# Binder mutations at the ATP-cone domain of NrdR

The target is the ATP-cone domain of the transcriptional repressor NrdR from Bifidobacterium animalis subsp. lactis.

Target sequence: LLVKKRSGNVEQFDRNKVIAGVRKACQGRPIHEDDLKRLGQQVEEDLRARGVAQVPSDEVGKAILRPLKDLDEVAYLRFASVYQNFEDLED

Starting minibinder sequence: MSEEKKKIMKEFKDIFEKIFKKAAKKNGGIKIKNKKEVFKLHEELSKDFVKYAYKRYKGKLSDEEFLDLLLDFAVIEMDILEKYKN

In silico complex, binder last:
């Protein structure tokens, strides 16, 4: 599974990058490492189930939002404010 | 936290506070009564914040470095807004 970045670069999907970004959003929250691992698995399964070889990076971010909102609303708000606003930058 | 990171976080804080003060003037002042209002305000202000912060650091930070710093700042951003809750 490949991810096409905003820059146009293509890289391999890495579940650990998803988990690391979400972990930062969860700072100070009562979230266990097992929950983060499960979220990363859910996101990967969602993306791979689409039956495509490549996904845009904004679709990776969108796939994170629902599982994260279900896990912790504060972490979701932190992540959504950063990710959605960054991907929406148009100049 | 490195000295370089501390400097960037301070600048992010300055940018965010300017945006917050502008929003307060537009709405005739900001009164935050509960956490739901903190969350709504956070979501509203973050759009402009990310835009201005990106313009300041475009070409100086990689996108990955910038996103990493934004995630760290998001914790601080919520604390700033909680300060104004009654």
């Amino acid at each position: 599974l490949l991810v096409k970045k905003r820059s146009g670069n293509v890289e391999q999907f890495d579940r650990n990058k998803v988990i690391a970004g979400v972990r930062k959003a969860c700072q100070g929250r009562p979230i266990h490492e097992d929950d983060l691992k499960r979220l990363g698995q859910q996101v990967e399964e969602d993306l791979r189930a689409r039956g495509v070889a490549q996904v845009p990076s904004d679709e990776v971010g969108k796939a994170i939002l629902r599982p994260l909102k279900d896990l912790d609303e504060v972490a979701y708000l932190r992540f959504a404010s950063v990710y959605q606003n960054f991907e929406d930058l148009e100049d | 936290m490195s000295e370089e990171k501390k400097k960037i976080m301070k600048e992010f804080k300055d940018i965010f506070e300017k945006i917050f003060k502008k929003a307060a003037k537009k709405n005739g002042g900001i009164k935050i009564k509960n956490k739901k209002e903190v969350f709504k305000l956070h979501e509203e202000l973050s759009k402009d914040f990310v835009k201005y912060a990106y313009k300041r650091y475009k070409g100086k930070l990689s996108d990955e470095e910038f996103l990493d710093l934004l995630l760290d700042f998001a914790v601080i951003e919520m604390d700033i807004l909680e300060k104004y809750k009654n």

All structures and effects on binding described here come from a prediction model, not from laboratory measurement.

## Binder helix 2 and its neighbours

The predicted effect of H42F on binding is favorable. In binder helix 2, H42 only grazes target L77 and S81, and F42 makes no consistent target contact in this variant. The side chain is now more hydrophobic, but the contacts do not explain the gain. This variant becomes the current lead.

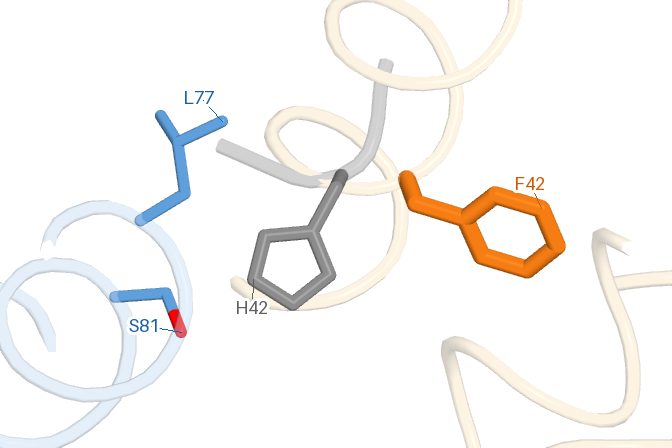
H42F beside target L77 and S81, with the old side chain in gray, the new one in orange and target residues in blue. These views use one predicted model apiece and draw its polar contacts as dashes; the description keeps to bonds found in a majority of the models.

Adding V50I and E64D is predicted to give a tighter binder than the current lead. In helix 2, I50 keeps the valine's contacts with target N85 and L89 and also reaches V82, plausibly through its extra carbon. In helix 3, D64 retains the salt bridge to target K17 and adds one to target K5, although it lies near the like charge of target E11. Binder Y54 loses contact with target F86. Either mutation could account for the gain, and both are carried forward.

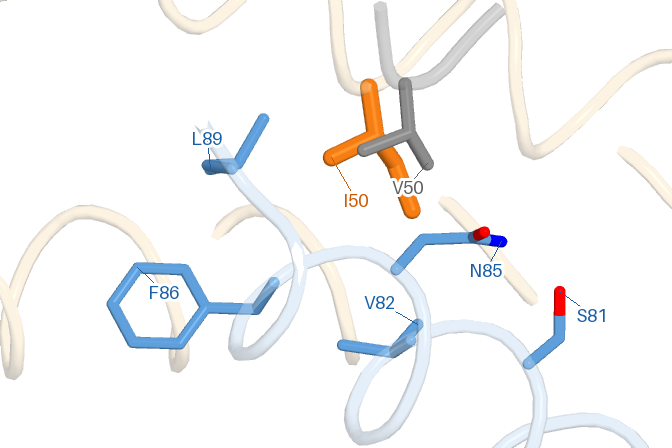
V50I with target S81, V82, N85, F86 and L89.

For the variant with I19V and F20L, the computed result is parity with the current lead. Both positions lie in binder helix 1 and have no lasting contact with the target before or after, which fits the neutral result. Neither mutation is kept.

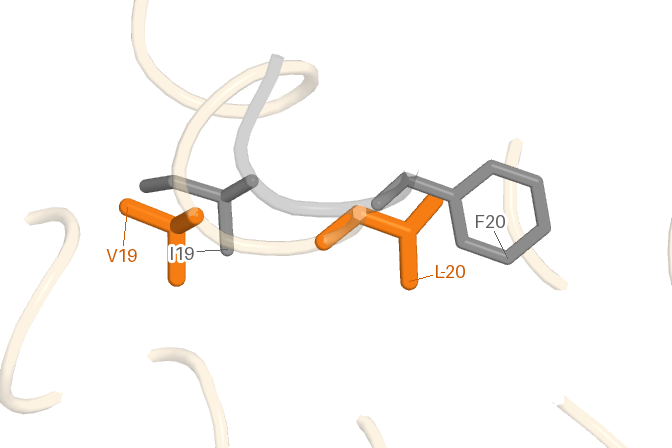
I19V and F20L, with no target residue near enough to be drawn.

In the model, F42D, I50S and V75I together appear to compromise binding severely. In the current lead, F42 now rests against target R78 and S81, I50 against V82, N85 and L89, and V75 of helix 3 against Q27 and R78. The variant cannot be placed reliably on the target, so its contacts are unknown. Trading hydrophobic side chains for small polar ones at 42 and 50 is a plausible cause. The variant is dropped.

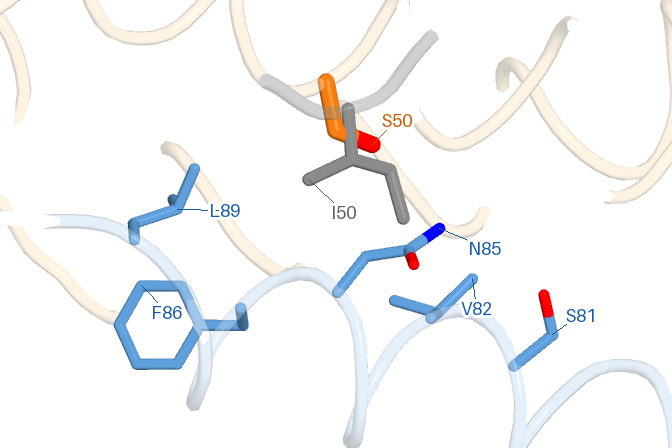
I50S with target S81, V82, N85, F86 and L89.

## The surface around target K24, V82 and F86

After K51Y and L71V, the binder is predicted to hold the target far more loosely than the current lead does. In helix 2, Y51 packs against target L89, which the lysine only brushes. In helix 3, L71 spans target G21, K24, F79 and V82, whereas V71 meets K24, A25 and V82. Binder D68 gains a salt bridge to target K24. The shorter valine may leave the space by target G21 and F79 unfilled, though its effect is not isolated. Both mutations are discarded.

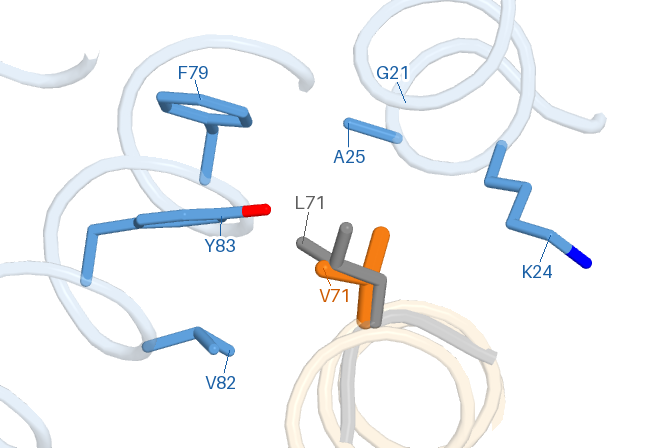
L71V with target G21, K24, A25, F79, V82 and Y83.

D63E is likely a wash for predicted binding. In helix 3, D63 touches target F86. The longer glutamate keeps that contact, reaches target K5 and R6, and hydrogen bonds to the R6 backbone. These additions may only offset the cost of ordering and desolvating a flexible, charged side chain. The current lead keeps D63.

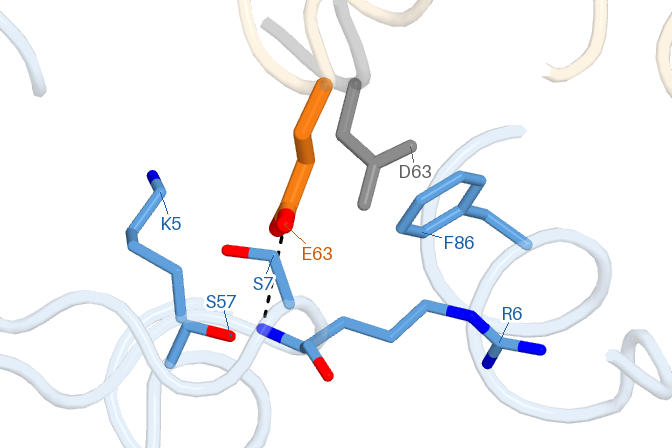
D63E with target K5, R6, S7, S57 and F86.

The modelled effect of I50L with D68Q is detrimental. L50 keeps the isoleucine's partners and adds target F86, while Q68 in helix 3 lies against target K24 as the aspartate does. Binder Y54 regains target F86, and binder M78 loses target R78. Removing a negative charge beside K24 or altering the branching at 50 could be responsible, but the contacts do not settle it. Neither mutation is retained.

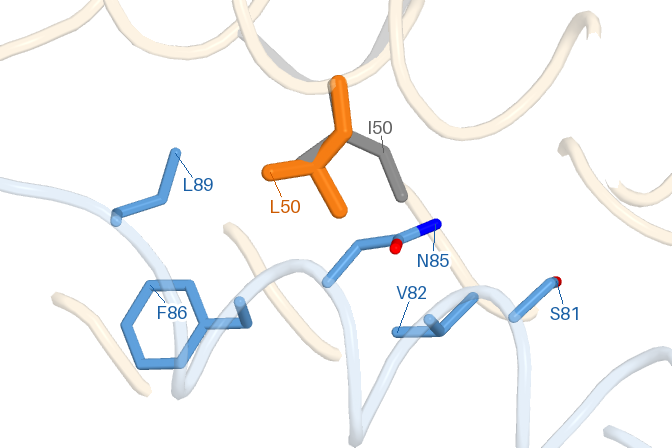
I50L with target S81, V82, N85, F86 and L89.

## The patch from target V74 to Y83

E43M with M78Y is expected to make the binder neither tighter nor looser. In helix 2, M43 packs against target L77 and S81, which the glutamate hardly reaches. In helix 3, Y78 contacts target V74 and L77 instead of R78. Binder K35 forms a salt bridge with target E73, binder F39 also meets E73, and binder L71 reaches target Y83. The wider contact brings no evident benefit, and the current lead stands.

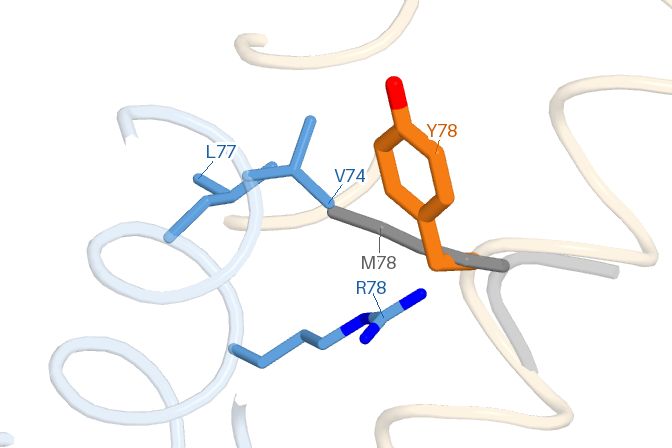
M78Y with target V74, L77 and R78.

For I50V, L70R and A74G together, computed binding shows a large loss. In the current lead, I50 and the helix 3 residue L70 both touch target V82, and binder A74 touches target R78. The model finds no dependable arrangement for the new complex. A long, charged arginine may fit poorly against V82, and glycine may weaken helix 3, but neither idea can be checked against contacts. The variant is set aside.

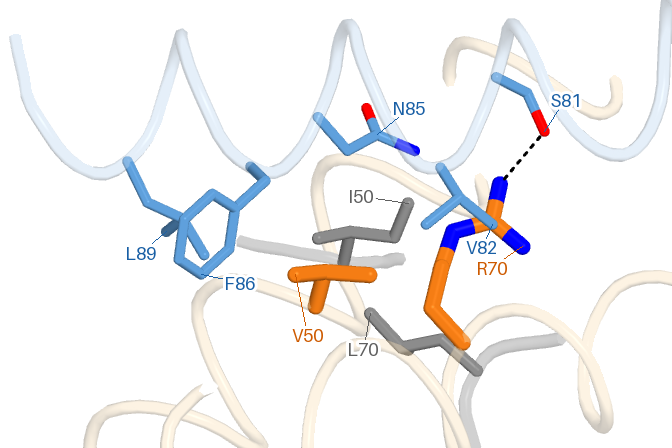
L70R and I50V with target S81, V82, N85, F86 and L89.

L70I with A74G appears to compromise predicted binding heavily. I70 still meets target V82, but G74, lacking alanine's methyl group, scarcely reaches target R78. Binder M78 also loses R78, and binder I50 loses target L89. New contacts from binder F39, Y54 and D68 to target E73, F86 and K24, respectively, do not compensate. A74G is common to this loss and the previous one, which makes it a suspect, although position 70 changes in both. Neither mutation is kept.

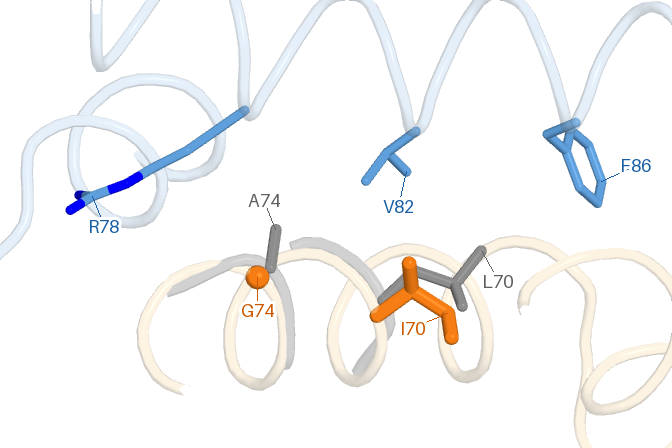
L70I and A74G with target R78, V82 and F86.

After E43M and L70S, the modelled binder holds the target more tightly than the current lead does. M43 replaces the glutamate's marginal contacts with packing against target L77, A80 and S81, a largely nonpolar patch that should suit methionine. S70 still touches target V82, while binder Y54 gains target F86 and binder L71 gains target Y83. The small serine may let its neighbours settle closer. Since E43M is neutral when paired with M78Y, it cannot take sole credit. This variant becomes the current lead.

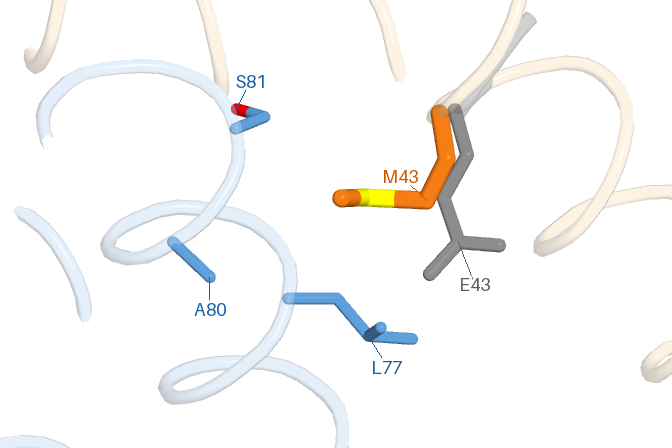
E43M with target L77, A80 and S81.

L71N with A74T is likely a major setback for predicted binding. N71 keeps target K24 and Y83 but loses G21, F79 and V82, while T74 stays on target R78. Binder D72 loses its hydrogen bond to target Q27, and binder V75 loses R78. As with L71V, the loss of G21 and F79 suggests that this site needs leucine's nonpolar reach, though threonine may also disturb the helix. The variant is dropped.

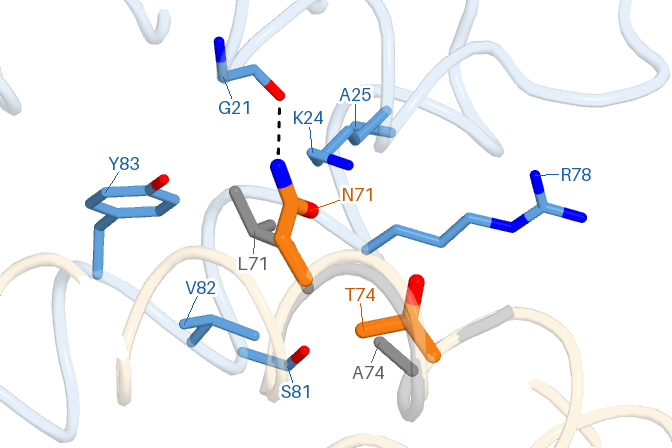
L71N and A74T with target G21, K24, A25, R78, S81, V82 and Y83.

## The charged edges and target F86

On the current lead, which now carries M43 and S70, the predicted effect of D63E is neutral. E63 keeps target F86, adds target K5 and hydrogen bonds to the backbone of target R6 and S7. However, it approaches the like charge of target E87, and binder L71 and D72 lose their contacts with target Y83 and Q27, respectively. Gains and losses may cancel, and D63 stays.

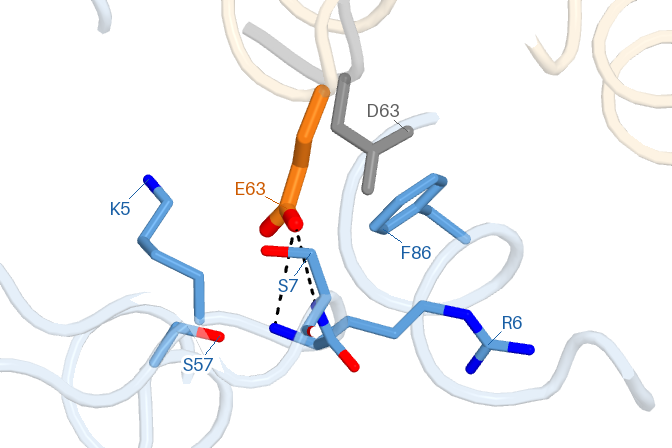
D63E with target K5, R6, S7, S57 and F86.

F20L, F39E and A74S are expected to leave binding neither tighter nor looser. Position 20 remains off the interface. In helix 2, F39 covers target E73, V74 and L77, whereas E39 packs only against L77 and brings a like charge near E73. S74 preserves the contact with target R78. The contacts do not explain why the change at 39 is tolerated. None of these mutations is adopted.

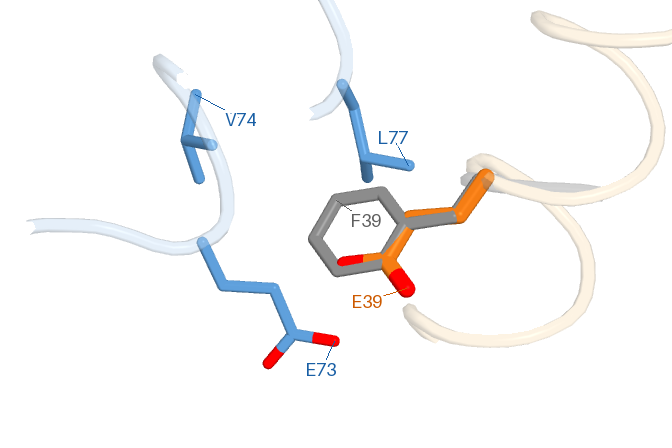
F39E with target E73, V74 and L77.

For M43L, D64G and L67H, the computed result is a large loss relative to the current lead. L43 keeps target L77 but gives up A80 and S81. G64 forfeits the salt bridges to target K5 and K17. In helix 3, L67 lies against target Y83 and F86, while the more polar H67 meets V82 and F86. Each mutation plausibly costs packing or charge pairing, and all are discarded.

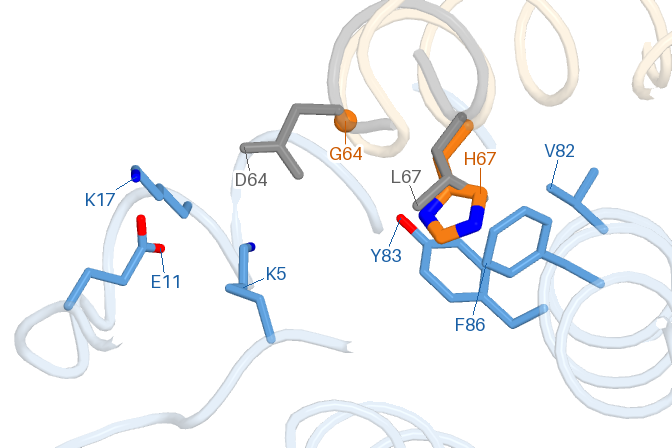
L67H and D64G with target K5, E11, K17, V82, Y83 and F86.

In the model, I50K, Y54F and D64Y appear to weaken binding greatly. K50 retains target V82 and N85 but loses F86 and L89, both of which I50 reaches in the current lead. F54 keeps the tyrosine's contacts with that same pair, and Y64 has no persistent target partner. Binder K51, L67 and D68 gain target L89, V82 and K24, respectively, while binder M78 loses target R78. A charge on a hydrophobic patch and the missing D64 salt bridges are both likely costs. The current lead is unchanged.

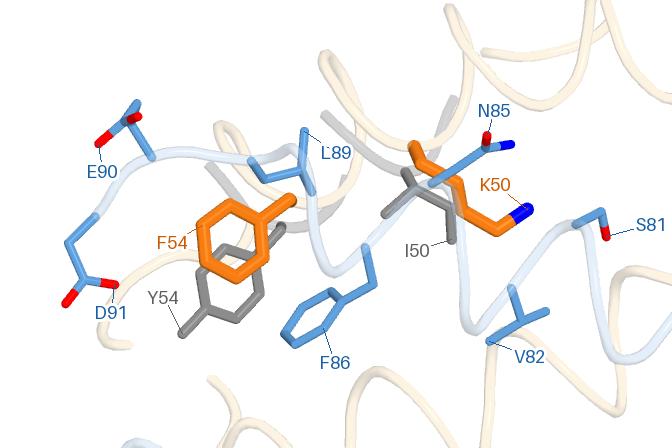
I50K and Y54F with target S81, V82, N85, F86, L89, E90 and D91.

## The target helix from K17 to K24

After K35E, D68Y and K83S, the binder is predicted to hold the target more tightly than the current lead does. Binder positions 35 in helix 2 and 83 in helix 3 make no stable target contact before or after. D68 touches only target K24, whereas Y68 lies across A20, G21 and K24 and hydrogen bonds to the backbone of target K17. The small alanine and glycine probably leave room for a flat ring. The contacts point to D68Y, but no variant isolates it, and all three mutations are carried forward.

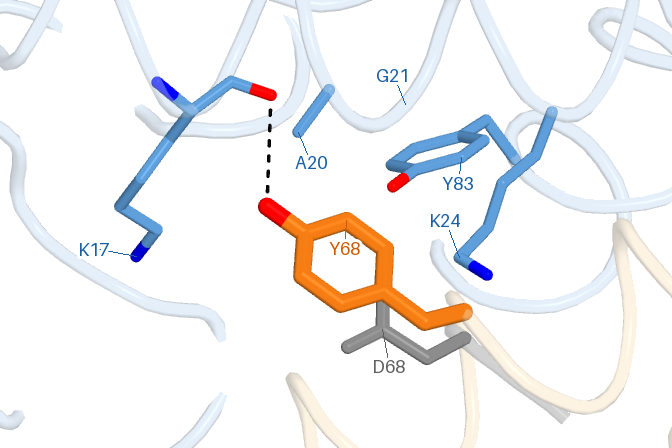
D68Y with target K17, A20, G21, K24 and Y83.

F42Q with Y68W is likely a setback for predicted binding. Q42 only skims target R78 and S81, where F42 packs. W68 touches target K17 and K24 but loses A20, G21 and the backbone hydrogen bond, perhaps because it is bulkier and lacks tyrosine's hydroxyl. Binder M43 trades target L77 for A80, binder S46 gains target S81, and binder F39 loses target V74. Either mutation may contribute, and neither is kept.

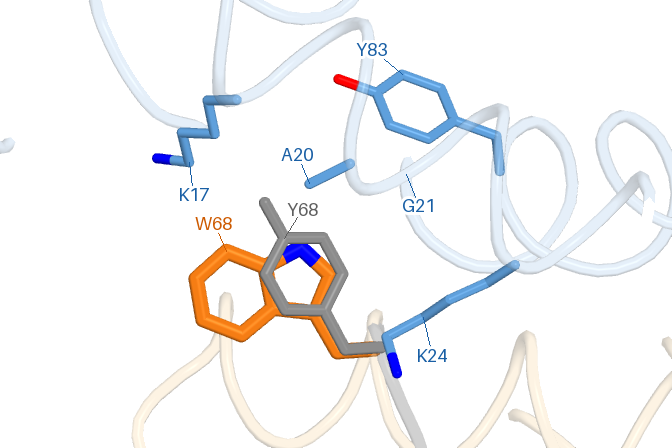
Y68W with target K17, A20, G21, K24 and Y83.

## The interface as a whole

The best design carries K35E, H42F, E43M, V50I, E64D, D68Y, L70S and K83S, and its predicted binding is far better than that of the starting design. Its interface is modelled with confidence.

Final sequence: MSEEKKKIMKEFKDIFEKIFKKAAKKNGGIKIKNEKEVFKLFMELSKDFIKYAYKRYKGKLSDDEFLYLSLDFAVIEMDILESYKN

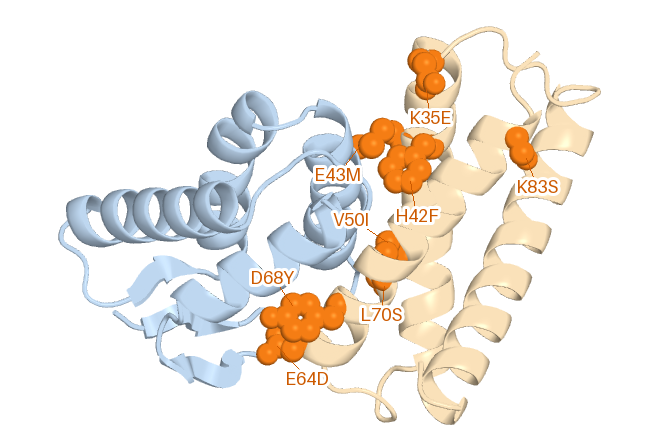
The final complex, with the target in pale blue, the binder in pale orange and side chains that differ from the start as orange spheres.

The predictions favor a binder whose helices 2 and 3 present a mostly hydrophobic face to the target stretch from V74 to L89. Leucine at binder position 71 links target G21 and K24 with F79, V82 and Y83, and isoleucine at 50 covers target V82, N85, F86 and L89. Binder F42, M43, Y54 and L67 extend this face. Beside it, the favored designs have aspartate at 64 to pair with target K5 and K17, and tyrosine at 68 to lie over target A20 and G21. Small side chains suffice against target V82 and R78, with serine at binder position 70 and alanine at 74.

The predictions disfavor variants with valine or asparagine at 71, a polar or charged residue at 42 or 50, no acidic residue at 64, tryptophan at 68, arginine at 70, or glycine at 74. Most of these changes occur alongside others, so their individual effects remain inferences. Extra contacts from binder positions 63 and 78 bring no predicted gain, which suggests that the fit of the central side chains matters more than widening the rim.